# Designing a nanobody against aldoketomutase

The target is a bacterial aldoketomutase. The binding site spans several strands and neighbouring loops, mixing acidic side chains, phenylalanines and exposed backbone.

Target sequence: MSMKAKRLLHTRLRISNLEESIKFFTQVLGMNVVRQTKSPRGSVLTFLRIAGSEEEIELCYYPESGKVDVPPDLIHLAFEVDNLEQFGIHSSKLGYPFSDGPTITSSGTKFAFIDGPDGYEIELIERKENDSI

Starting nanobody: QVQLVESGGGLVQAGGSLRLSCTASGRTFSDYYMAWFRQAPGKERDRVSAINGDGDYAWYHDSVKGRFTISRDNAKNTVYLQMNSLKPEDTAVYYCAARYALDSGLRKIYDYWGQGTQVTVSS

Folding the sequences together gives this model.
Amino acid sequence: MSMKAKRLLHTRLRISNLEESIKFFTQVLGMNVVRQTKSPRGSVLTFLRIAGSEEEIELCYYPESGKVDVPPDLIHLAFEVDNLEQFGIHSSKLGYPFSDGPTITSSGTKFAFIDGPDGYEIELIERKENDSI
Amino acid sequence: QVQLVESGGGLVQAGGSLRLSCTASGRTFSDYYMAWFRQAPGKERDRVSAINGDGDYAWYHDSVKGRFTISRDNAKNTVYLQMNSLKPEDTAVYYCAARYALDSGLRKIYDYWGQGTQVTVSS
Repeated sequence: MSMKAKRLLHTRLRISNLEESIKFFTQVLGMNVVRQTKSPRGSVLTFLRIAGSEEEIELCYYPESGKVDVPPDLIHLAFEVDNLEQFGIHSSKLGYPFSDGPTITSSGTKFAFIDGPDGYEIELIERKENDSI
Repeated sequence: QVQLVESGGGLVQAGGSLRLSCTASGRTFSDYYMAWFRQAPGKERDRVSAINGDGDYAWYHDSVKGRFTISRDNAKNTVYLQMNSLKPEDTAVYYCAARYALDSGLRKIYDYWGQGTQVTVSS
């Protein structure tokens, strides 16, 4: 018997500031809000996705649950970008300079990190030009 | 194993300048992401500036942007912090720290630390 999960559907992030977090994920990372709803408890749930990707980020805004402060190195999300240097210029203009890197591996892959709202760490990876999914 | 030794701290009047140096042991210095931290009395240790292995990208805390410049000389295994337009609130023990740049695990935890060098800015 071989029981396994079929797909990772979403990653839920608690957030302290709804507007700031939506702006970060849409304007810095280029995601689209695909739906927004309220839980029975009154949490505002915002779901975001990159076009062409199935996985979603769920932002959970519920200020009664207390301050959100993500410990360093606990978790990060990795996003592929076409050009890391140009992405860094873009993110810096929006207030999110690279907090770590850029670093180039021996295979030519480039990566860097930015610190998102509440301390959510985001890794940005540029694969080699000939890489395909 | 990397050993880090800071120098260049001291007493300076507000508006003055200091240059901190941190020399690392070993021959693979360019493999390390380098940072300067500071800790004022009663405060947590905060990252002030950082520089990637090649030295072509620097990060600065907002409180020091435009006043501090980090640089590195990989041939001399040395990282520098040029501190200009110093203010009394810059008073702290300054620490040099290093982390292997290709670490895929813990990126905000630094593995190697210097002993610290005191910077005191008087008005």

Residues are numbered sequentially along each chain, not by an antibody scheme. All structures and binding effects here are computed rather than measured, so they may be mistaken. Each trial mutates the parent, the best design so far.

## CDR3 and CDR1 at the acidic patches

Q: Binder S104 has no steady contact, while K108 touches target P72 and D73 and forms salt bridges with D115 and E121. What does S104R+K108R do?

A: Predicted binding is stronger, and this becomes the parent. R104 lies against target F111 and pairs with E123, while R108 keeps the lysine's partners except E121. The new contacts at 104 plausibly explain the gain, though neither mutation is tested alone.

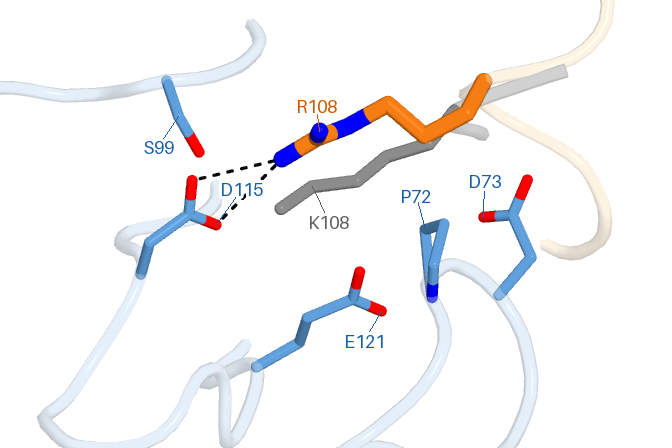
K108R near target P72, D73, D115 and E121, with the old side chain gray, the new one orange and target residues blue. Throughout, dashed lines are the polar contacts of just the one model drawn; the text follows the consensus of the predictions, so the two can differ.

Q: Binder Y33 hydrogen-bonds to the backbone of target S99 and touches target D100; binder Y100 has no steady partner. How does Y33W+Y100D fare?

A: The pair is expected to help and is kept. W33 loses the hydrogen bond but covers target S99, D100 and G101. Broader packing may contribute, while contacts reveal no role for the binder's new aspartate.

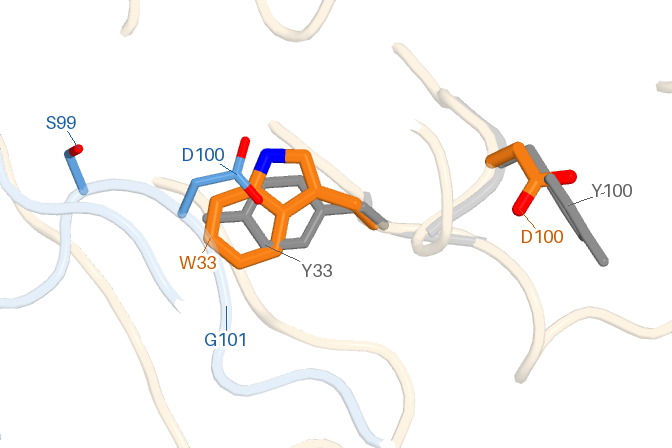
Y33W+Y100D with target S99, D100 and G101.

Q: Binder L106 grazes target D73, and R108 holds target P72, D73 and D115. What follows from L106G+R108K?

A: Predicted binding is much weaker, so the parent stays. G106 gains a backbone hydrogen bond to target D73, but binder positions 107 and 108 lose theirs. Flexible glycine may let the loop shift.

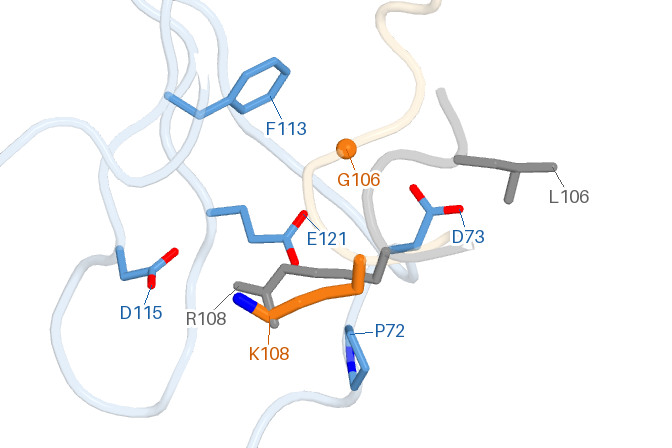
L106G+R108K with target P72, D73 and D115.

## CDR2 and CDR3 across the loops and strands

Q: Binder Y57 rests on target F98 and P102 and hydrogen-bonds to the F98 backbone; binder R108 pairs with target D115. What about Y57F+R108K?

A: The variant is predicted to bind far more weakly and is dropped. It cannot be placed reliably on the target, so contacts cannot say which conservative change matters.

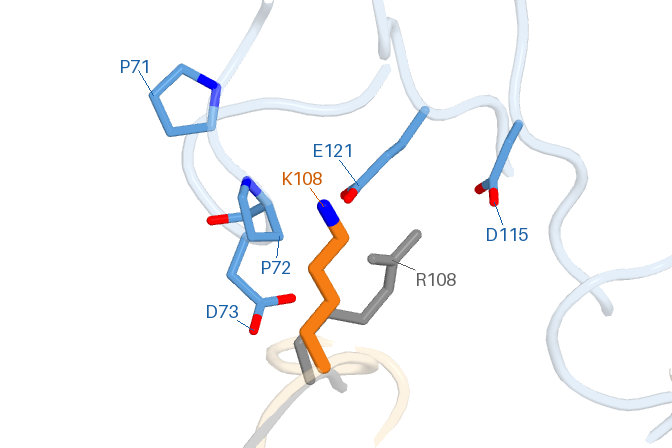
R108K, overlaid on the parent's pose, near target P72, D73 and D115.

Q: Binder L102 touches target T105, while R107 meets target D73 and F113 and forms salt bridges with D100 and E121. What does L102I+R107K change?

A: It is expected to hurt badly and is discarded. No clear binding arrangement emerges. Lysine may not reproduce arginine's spread of contacts, and isoleucine's branching could also disturb the loop.

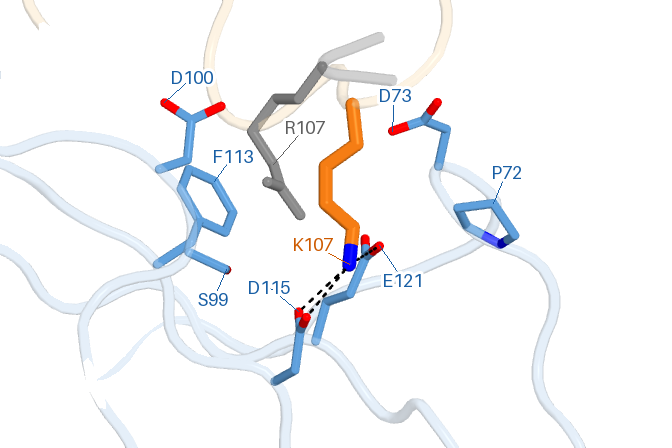
R107K with target D73, D100, F113 and E121.

Q: Binder A101 brushes target T103 and F111, and R104 engages target F111 and E123. How does A101F+R104L compare?

A: Predicted binding is far weaker, with no dependable pose, and the parent stands. Leucine cannot form the salt bridge, and phenylalanine may crowd the space alanine occupies.

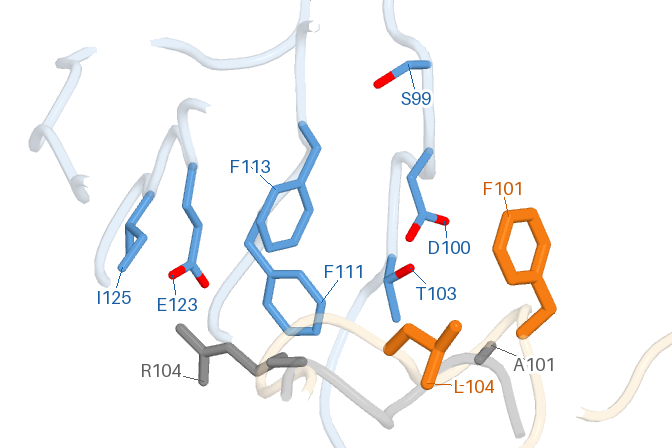
A101F+R104L with target T103, F111 and E123.

Q: Binder Y57 lies against target F98 and P102, and R104 against target F111 and E123. What happens with Y57I+R104S?

A: Much weaker binding is predicted, and neither mutation is kept. Placement is uncertain, but removing an aromatic ring and a salt bridge could loosen both CDRs at once.

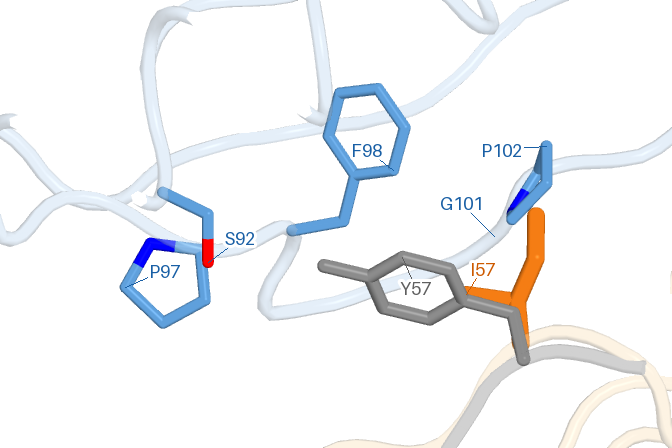
Y57I, overlaid on the parent's pose, near target F98 and P102.

Q: Binder R107 and R108 both hydrogen-bond to target D73 through their backbones and together pair with target D100, D115 and E121. What does R107S+R108P do?

A: Predicted binding weakens sharply, and the pair is set aside. The model finds no reliable fit, perhaps because both charges disappear and proline lacks a backbone NH to donate.

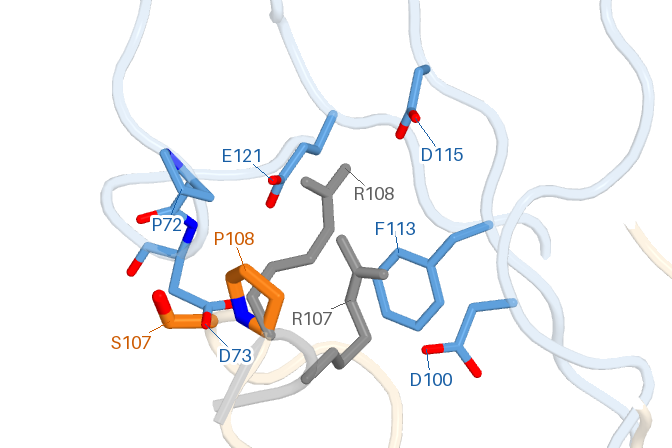
R107S+R108P, overlaid on the parent's pose, near target D73, D100, D115 and E121.

Q: Binder N52 touches target G101 and hydrogen-bonds to the P102 backbone, beside binder Y57 on target F98. How does N52R+Y57F fare?

A: It is expected to hurt greatly, leaving the parent unchanged. With the pose unresolved, one guess is that arginine is too long for this close backbone contact; the lost tyrosine hydroxyl may also matter.

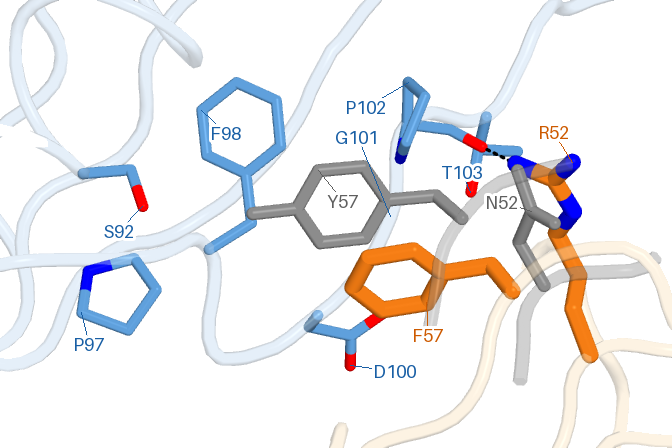
N52R+Y57F with target F98, G101 and P102.

Q: Binder W59 leans on target S99, and R108 sits at target P72, D73 and D115. What comes of W59F+R108I?

A: This design is predicted to bind much more weakly and is dropped. Its position is unclear. A smaller ring may pack less well, or branched isoleucine may distort the backbone near target D73.

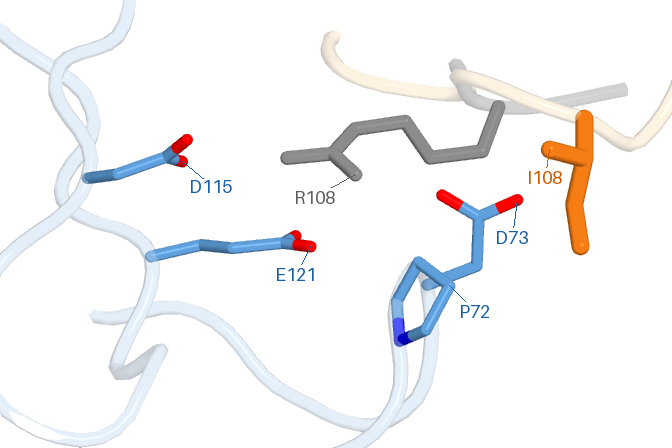
R108I with target P72, D73, D115 and E121.

Q: Binder D103 has no steady partner, while R108 touches target P72 and D73 and pairs with D115. What about D103E+R108Q?

A: Tighter binding is predicted, making this the parent. E103 only grazes target F111. Q108 loses the salt bridge but keeps the packing and backbone hydrogen bond, suggesting that this position does not need a positive charge.

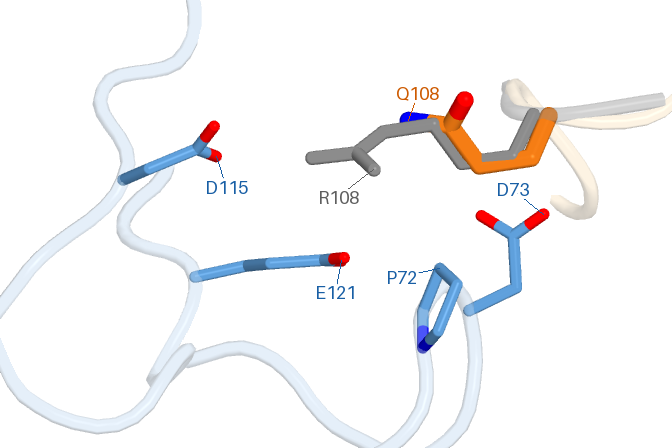
R108Q with target P72, D73, D115 and E121.

Q: Binder Y57 covers target F98 and P102, and L102 meets target T105. What is the effect of Y57E+L102N?

A: Predicted binding is far weaker, so the parent remains. No trustworthy pose results, and these more polar side chains probably replace the nonpolar packing poorly.

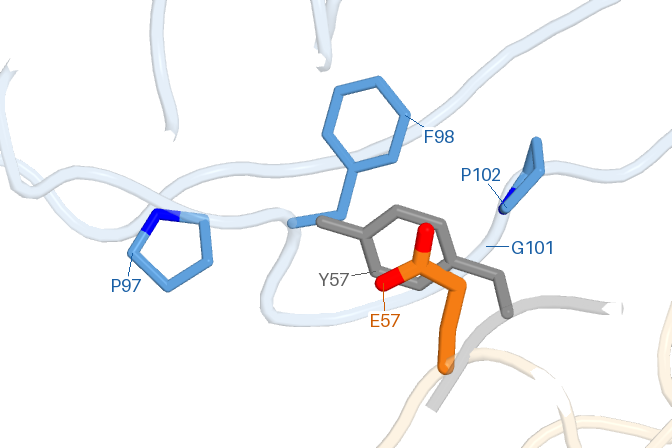
Y57E with target P97, F98, G101 and P102.

## Around the target's S99–P102 loop

Q: Binder R99 forms a salt bridge with target D100, and I109 lightly contacts target D73. How does R99K+I109S compare?

A: It is expected to hurt considerably and is not kept. K99 retains the bridge, S109 hydrogen-bonds to target D73, and binder R104 and R107 gain contacts. However, binder W33, N52 and R107 lose interactions with target S99, P102 and D100, respectively. A looser hold on this loop may outweigh the gains.

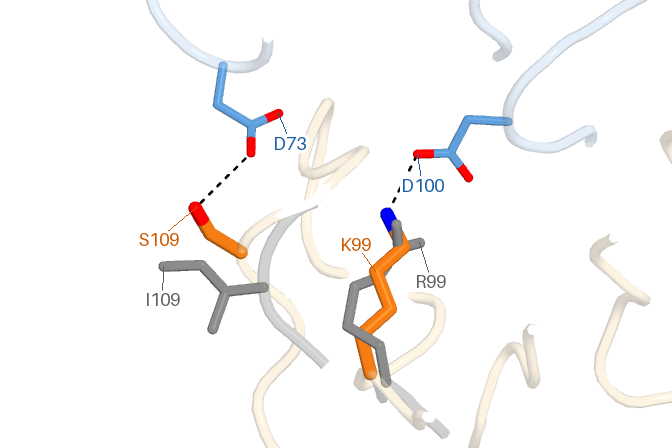
R99K+I109S with target D73 and D100.

Q: Binder N52 hydrogen-bonds to the backbone of target P102, and R104 meets target F111 and E123. What does N52V+R104I do?

A: The variant is predicted to bind far more weakly and is discarded. It has no settled pose, possibly because neither nonpolar side chain can supply the polar interaction it replaces.

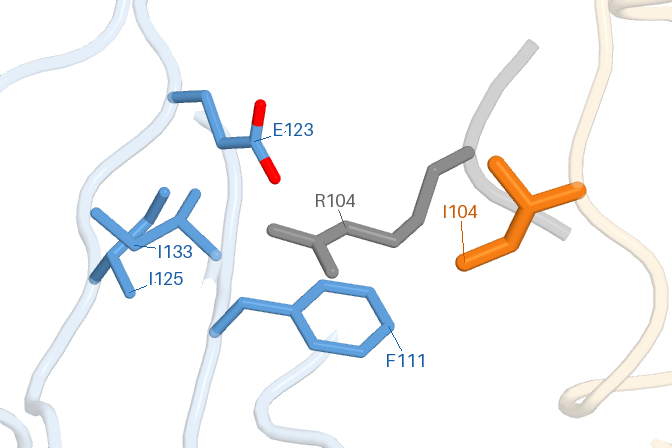
R104I, overlaid on the parent's pose, near target F111, E123 and I125.

Q: Binder W33 covers target S99, D100 and G101, and binder R99 pairs with target D100. What follows from W33Y+R99K?

A: Predicted binding is stronger, and both mutations carry forward. Y33 regains its hydrogen bond to the target S99 backbone, and K99 keeps the salt bridge. Binder Y57 and R107 add hydrogen bonds to target S92 and S99, respectively. Since both directions of the swap at 33 appear in improved designs, the preferred ring may depend on its neighbours, or the accompanying mutations may drive the gains.

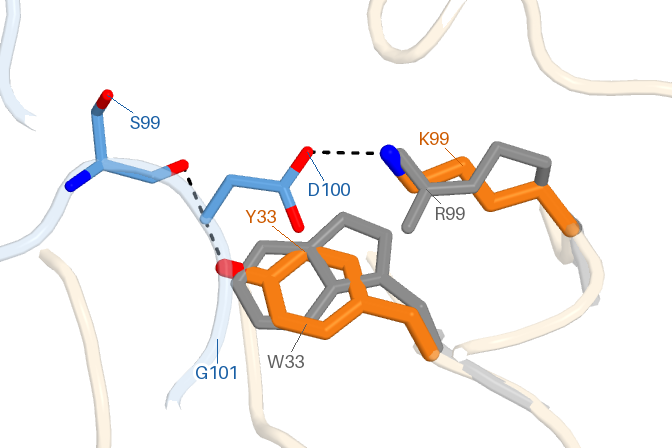
W33Y+R99K with target S99, D100 and G101.

Q: Binder N52 contacts target G101 and P102, while R107 reaches target D73, S99, D100, F113, D115 and E121. How does N52D+R107N fare?

A: Much weaker binding is expected, and the parent stays. No convincing complex emerges. Removing a positive charge and adding a negative one probably suits this acidic site poorly.

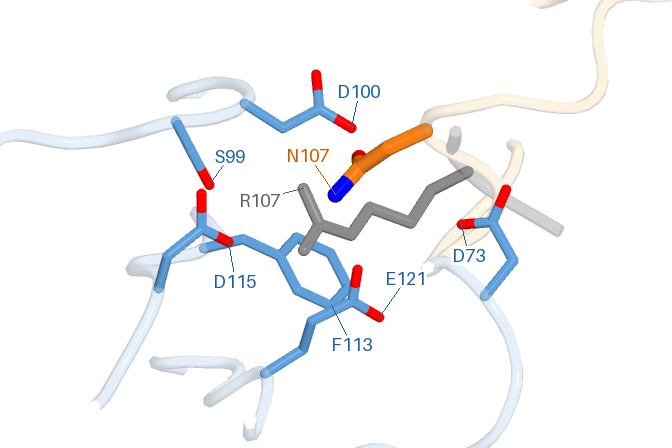
R107N with target D100, F113, D115 and E121.

## The whole interface

The best design comes from the W33Y+R99K trial. It differs from the start by R99K+Y100D+D103E+S104R+K108Q and is predicted to bind far more tightly, with a confidently modelled interface.

Final nanobody: QVQLVESGGGLVQAGGSLRLSCTASGRTFSDYYMAWFRQAPGKERDRVSAINGDGDYAWYHDSVKGRFTISRDNAKNTVYLQMNSLKPEDTAVYYCAAKDALERGLRQIYDYWGQGTQVTVSS

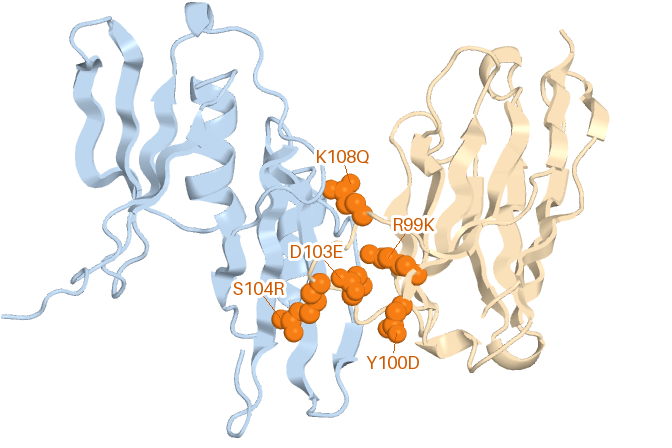
The final complex, with the target pale blue, the binder pale orange and side chains that differ from the start as orange spheres.

The predictions favor arginine at binder positions 104 and 107, where it can both lie against a target phenylalanine and reach acidic side chains. At binder 108 they favor glutamine or arginine, with packing on target P72 and a backbone hydrogen bond to D73.

Along the target's F98–P102 stretch, they favor aromatic packing and hydrogen bonds to exposed backbone. The binder supplies these through tyrosine or tryptophan at 33, N52, Y57, W59 and the unmutated R47. A positive residue at binder 99 pairs with target D100, and binder L102 adds packing on target T105.

Because mutations come in pairs, these individual preferences are inferences. The predictions argue against removing the arginines at 104 and 107, replacing CDR2's contact residues, or putting glycine at 106 or proline at 108.